# Antibody variants against a HicA family toxin

The target was a HicA family addiction module toxin from Lactobacillaceae.

Target sequence: MVEYNFKKLSKMAKTKGFEVVRIKGSHHQFLNKTTRELVTIPNHGNNPIAKGTAQKIIKALGYK

Starting Fv, numbered sequentially along its heavy (H:) and light (L:) chains: VH: QITLKESGPTLVKPTQTLTLTCTFSGFSAGTDLFTISWIRQPPGKALEWLASIWWDDDKVNNPSLKSRLTVTKDTSKNQVVLTMTNMDPVDTATYYCARIDFERFTQGGLDVWGQGTLVTVSS VL: DIQMTQSPSSLSTSVGDRVTITCRASQGIRKNLAWYQQKPGKAPKLLIYAASKLASGVASRFSGSGSGTDFTFTISSLQPEDVATYFCQQLDSSSSTFGQGTKLEIK

All structures and binding outcomes here were computed predictions, not assay measurements.

## Variant 1: D to S at position H:32

D to S at position H:32 tended to worsen predicted binding. H:D32 had only grazed target R22, yet with serine the complex could not be placed reliably. The negative charge may have helped near that arginine. The starting design remained the current lead.

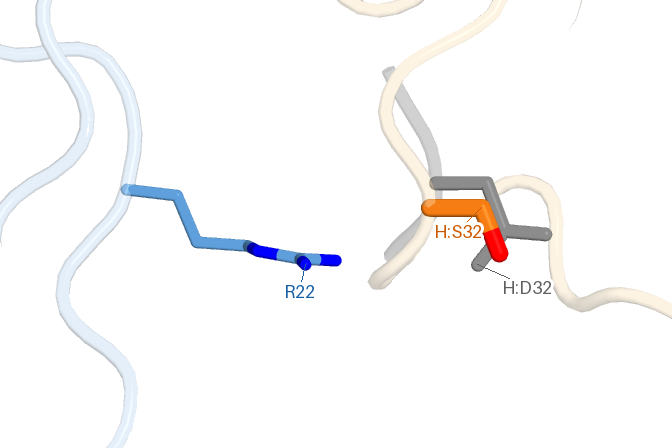
D to S at position H:32 beside target R22, with the old side chain gray, the new orange and the target blue. These views use one predicted model apiece and draw its polar contacts as dashes; a bond that most other predictions lack is treated as absent in the text.

## Variant 2: W to F at position H:54, T to N at H:106, D to F at L:92

Predicted affinity improved with these three mutations. H:F54 kept the packing against target K33. H:N106 retained the hydrogen bond to the backbone of target L38 and added packing there. L:F92 rested on target T35, where aspartate had merely brushed target T34.

H:Q107 and L:N32 gained hydrogen bonds to target E37, while H:Q107 lost its backbone bond to target R36 and L:R30 left target T35. Better packing plausibly helped, but no mutation was isolated. All three were carried forward.

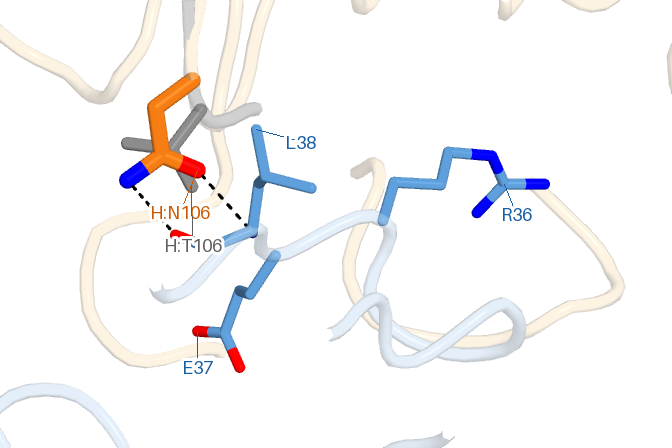
T to N at position H:106, with target R36, E37 and L38.

## Variant 3: N to D at position L:32

Applied to the current lead, N to D at position L:32 yielded a far looser predicted binder. L:N32 had hydrogen-bonded to target E37 and the backbone of target T35; aspartate left no dependable pose. It lacks the amide's hydrogen-bond donor and probably repelled the glutamate.

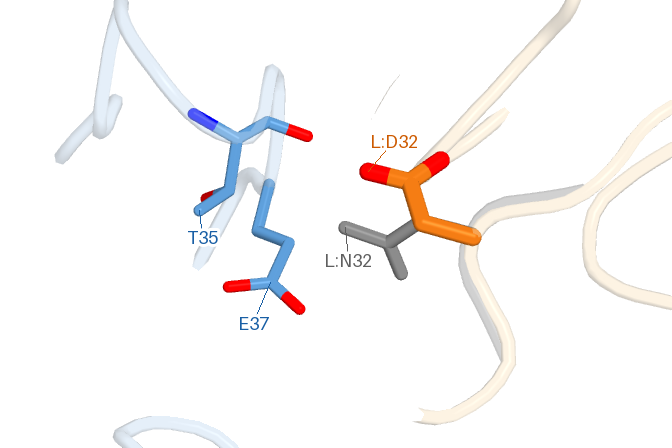
N to D at position L:32, laid onto the earlier pose, with target T35 and E37.

## Variant 4: I to Y at position H:100

I to Y at position H:100 tended to leave predicted binding alone. Tyrosine packed against target R36, which isoleucine had hardly reached. Packing was lost between H:W55 and target K33 and between H:Q107 and target E37, perhaps cancelling the gain. Isoleucine stayed.

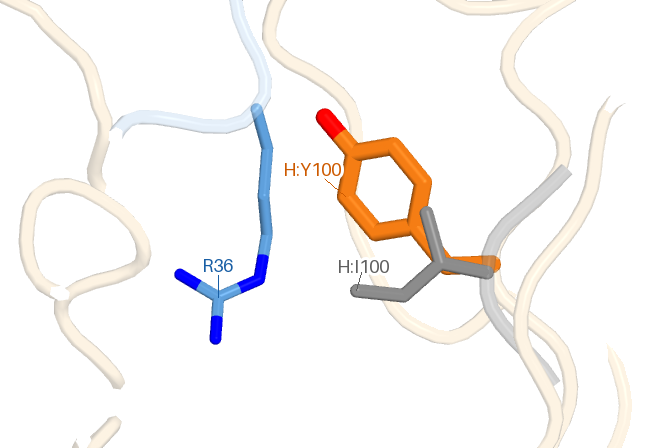
I to Y at position H:100, with target R36.

## Variant 5: F to M at position H:54, N to D at H:106

Predicted affinity was compromised by this pair. Methionine still lay against target K33, but H:D106 lost the hydrogen bond and packing with target L38, and H:Q107 released target E37. New contacts from H:L33 to target V21 and H:E103 to target K24 apparently did not compensate. Neither mutation was kept.

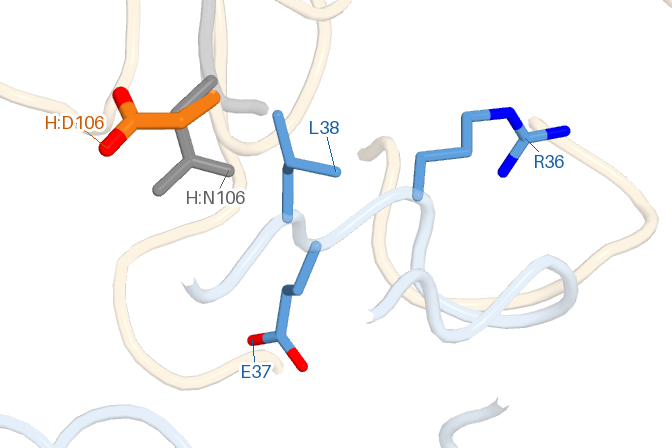
N to D at position H:106, with target R36, E37 and L38.

## Variant 6: N to Y at position L:32, S to D at L:94

These mutations yielded a much looser predicted binder, in a different pose. L:Y32 met target I23 instead of T35 and E37, and L:D94 traded a backbone hydrogen bond to target R36 for a salt bridge with target R22. Tyrosine may have been too bulky for asparagine's polar site, though it was not tested alone. The current lead stood.

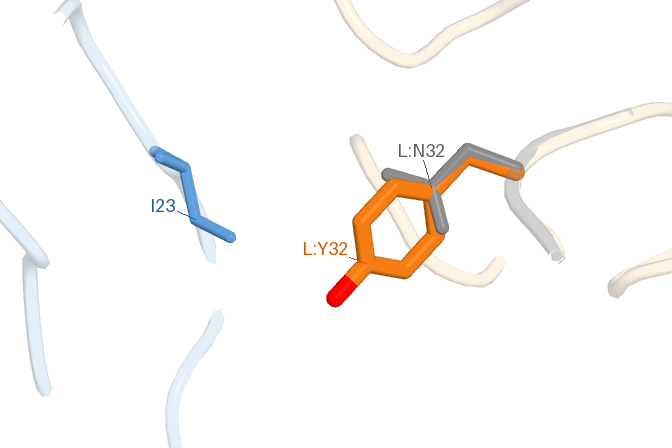
N to Y at position L:32, with target I23 and the old binder laid onto the new pose.

## Variant 7: F to T at position H:54, F to W at L:92, S to D at L:93

Together these tended to worsen predicted binding sharply, and were dropped. H:F54 had packed against target K33, L:F92 against target T35, and the L:S93 backbone had bonded to target R36. The variant had no trustworthy pose, so its contacts could not identify the cause.

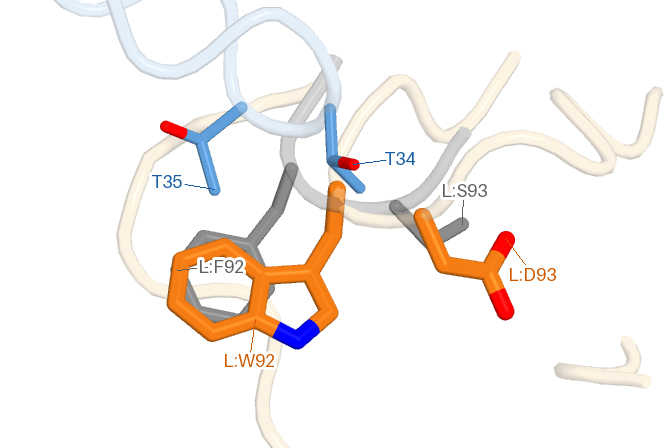
F to W at position L:92 and S to D at L:93, with target T34 and T35.

## Variant 8: G to T at position H:30, Q to T at H:107

Computed affinity improved with this pair. Position H:30 made no steady target contact before or after, and H:T107 gave up glutamine's hydrogen bond and packing with target E37. H:N106 exchanged its earlier contacts with target L38 for a backbone-to-backbone bond, H:G108 formed another with target R36, and H:W55 left target K33.

Closer backbone pairing may have outweighed the losses, though an indirect effect of H:T30 remained possible. Both mutations entered the current lead.

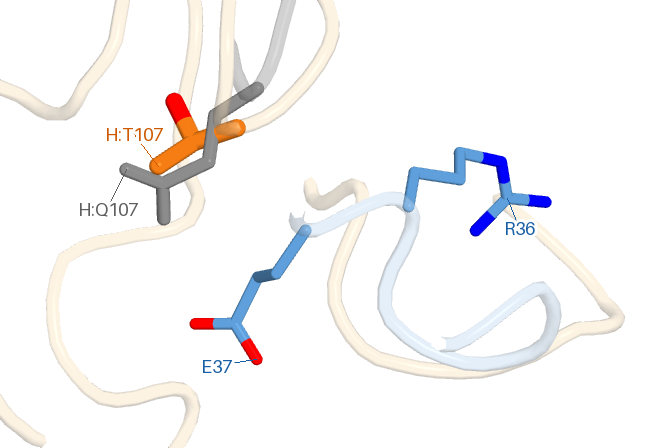
Q to T at position H:107, with target R36 and E37.

## Variant 9: L to Y at position L:91, S to T at L:94

Applied to the current lead, these yielded a looser predicted binder. L:Y91 still packed against target R36, now joined by H:I100, but that arginine lost hydrogen bonds from the backbone at L:91, L:93, L:94 and H:108. The backbone pairing of H:N106 with target L38 also disappeared. The larger side chains possibly displaced the loops; neither was kept.

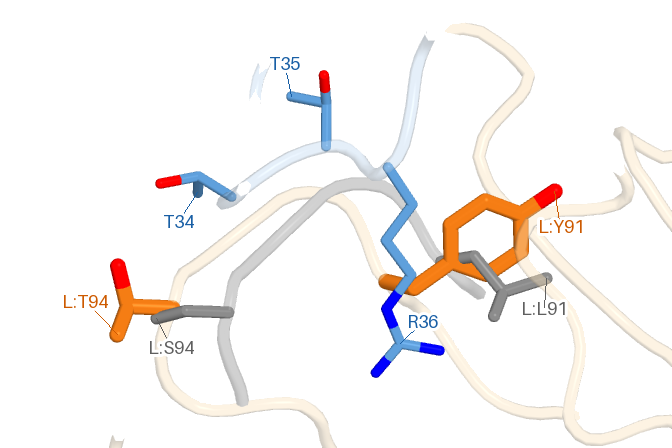
L to Y at position L:91 and S to T at L:94, with target T34, T35 and R36.

## Variant 10: T to E at position H:35

T to E at position H:35 tended to improve predicted binding. Threonine, in CDR-H1, had made no consistent contact, whereas the longer, negatively charged glutamate formed a salt bridge with target R36, the likely source of the gain.

H:W55 returned to target K33, H:N106 reverted to its earlier contacts with target L38, and H:G108 and L:L91 lost backbone bonds to target R36. This variant became the current lead.

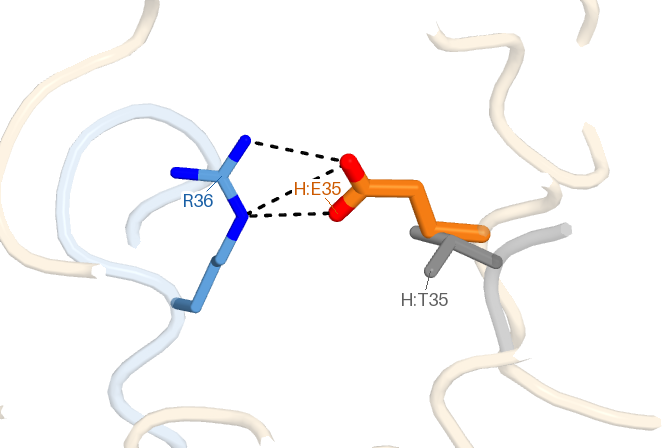
T to E at position H:35, with target R36.

## Variant 11: F to I at position L:92

Predicted affinity was essentially unaltered by F to I at position L:92. Both side chains packed against target T35, suggesting that no aromatic ring was required, and L:L91 regained its backbone bond to target R36. Phenylalanine stayed.

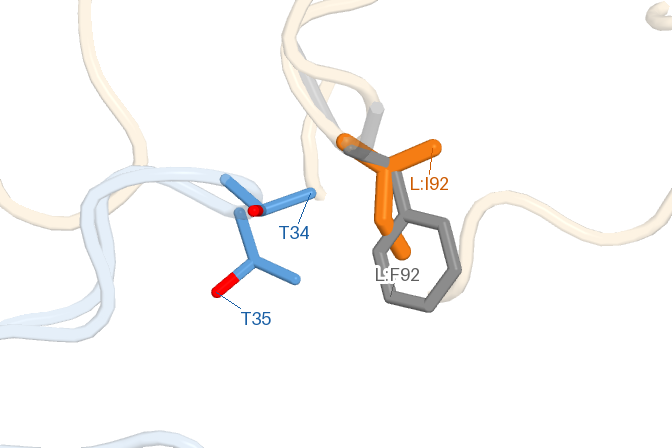
F to I at position L:92, with target T34 and T35.

## Variant 12: L to A at position H:33, F to K at H:54, N to R at L:32

This trio yielded a far looser predicted binder, with no credible pose. Alanine shortened a side chain that had covered target V21 and R22, lysine put positive charge where H:F54 had met target K33, and arginine replaced the amide bonded to target T35 and E37. Any could have hurt; none was kept.

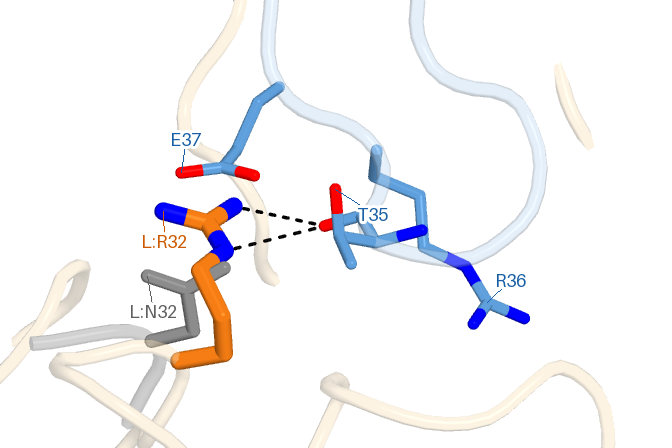
N to R at position L:32, with target T35, R36 and E37.

## Variant 13: E to F at position H:35, L to Y at L:91

This pair tended to worsen modelled binding greatly. H:F35 and H:I100 packed against target R36, but the salt bridge was gone and L:Y91 only skimmed the arginine that leucine had packed against. Contacts with target R22, Q29 and K33 were also lost. Packing seemed a poor substitute for charge pairing, although tyrosine may have shared the blame. The current lead stood.

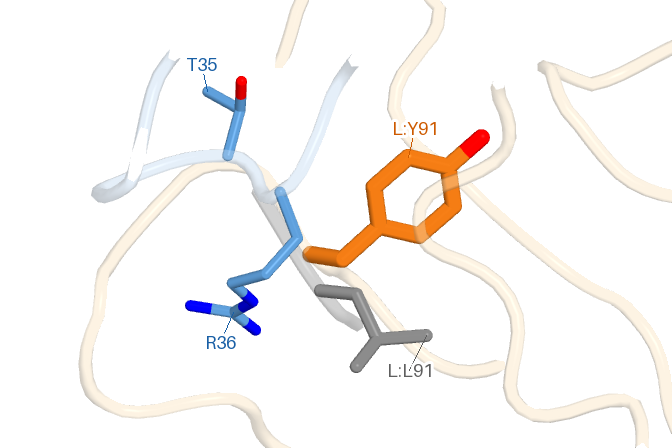
L to Y at position L:91, with target T35 and R36.

## Variant 14: S to E at positions L:94 and L:96

Expected affinity was about the same with both glutamates. L:E94 kept the backbone bond to target R36 and replaced a hydrogen bond to target T34 with packing. L:E96 turned a glancing contact with target R36 into a salt bridge. L:L91 regained its backbone bond there, while H:N106 lost packing with target L38. With H:E35 present, another acid perhaps added little. The serines stayed.

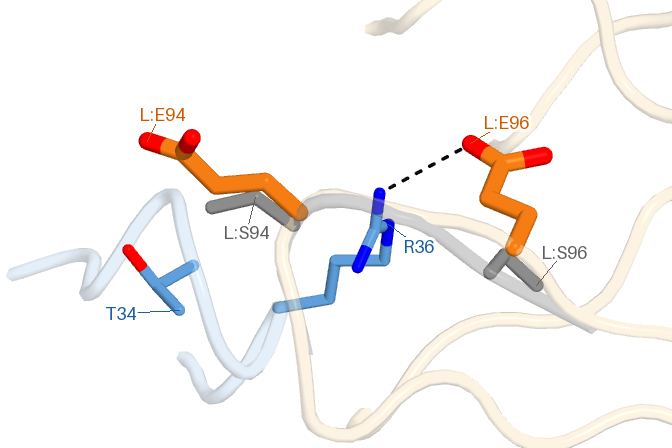
S to E at positions L:94 and L:96, with target T34 and R36.

## Variant 15: F to Y at positions H:34 and L:92

These mutations yielded a binder predicted to match the current lead. Neither residue at H:34 engaged the target steadily, and L:Y92 lay against target T35 as phenylalanine had. The hydroxyls added no contacts and were not carried forward.

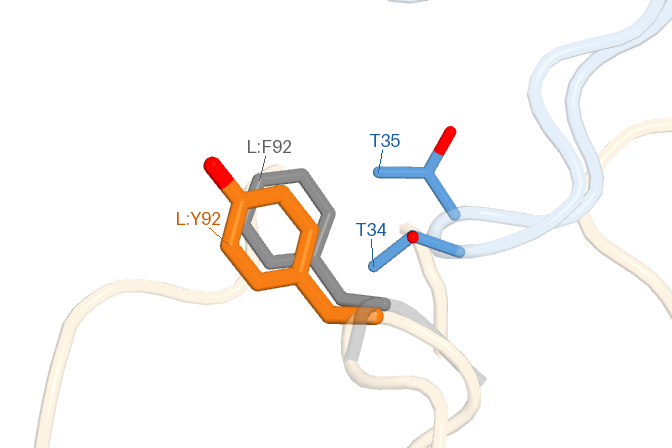
F to Y at position L:92, with target T34 and T35.

## The final design and what the target wanted

Variant 10 was the best overall, with far better predicted binding than the start. It carried H:T30, H:E35, H:F54, H:N106, H:T107 and L:F92.

Final sequence: VH: QITLKESGPTLVKPTQTLTLTCTFSGFSATTDLFEISWIRQPPGKALEWLASIFWDDDKVNNPSLKSRLTVTKDTSKNQVVLTMTNMDPVDTATYYCARIDFERFNTGGLDVWGQGTLVTVSS VL: DIQMTQSPSSLSTSVGDRVTITCRASQGIRKNLAWYQQKPGKAPKLLIYAASKLASGVASRFSGSGSGTDFTFTISSLQPEDVATYFCQQLFSSSSTFGQGTKLEIK

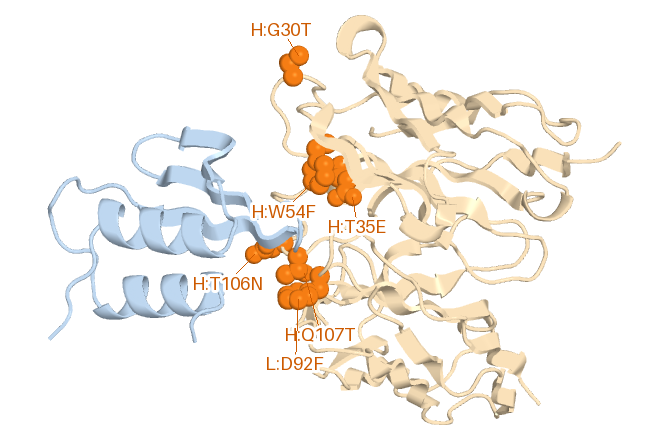
The final complex, with the target pale blue, the binder pale orange and side chains differing from the start as orange spheres.

The predictions favored acids facing the target's basic residues: H:E35 at target R36, H:D56 and H:D58 at target K33, and H:E103 at target R22 and K24. Hydrophobic H:L33, H:F54, H:W55 and H:F102 covered target V21, L31 and K33, while F, I or Y at L:92 suited target T35. Neutral amides at L:32 and H:106 bonded to the target backbone, and the CDR-L3 backbone held target R36.

The predictions disfavored serine at H:32 and aspartate at L:32, along with every combination that replaced L:N32, put tyrosine at L:91 or removed the aromatic ring at H:54. Extra contacts with target R36 from H:100 or L:96 came with no predicted gain.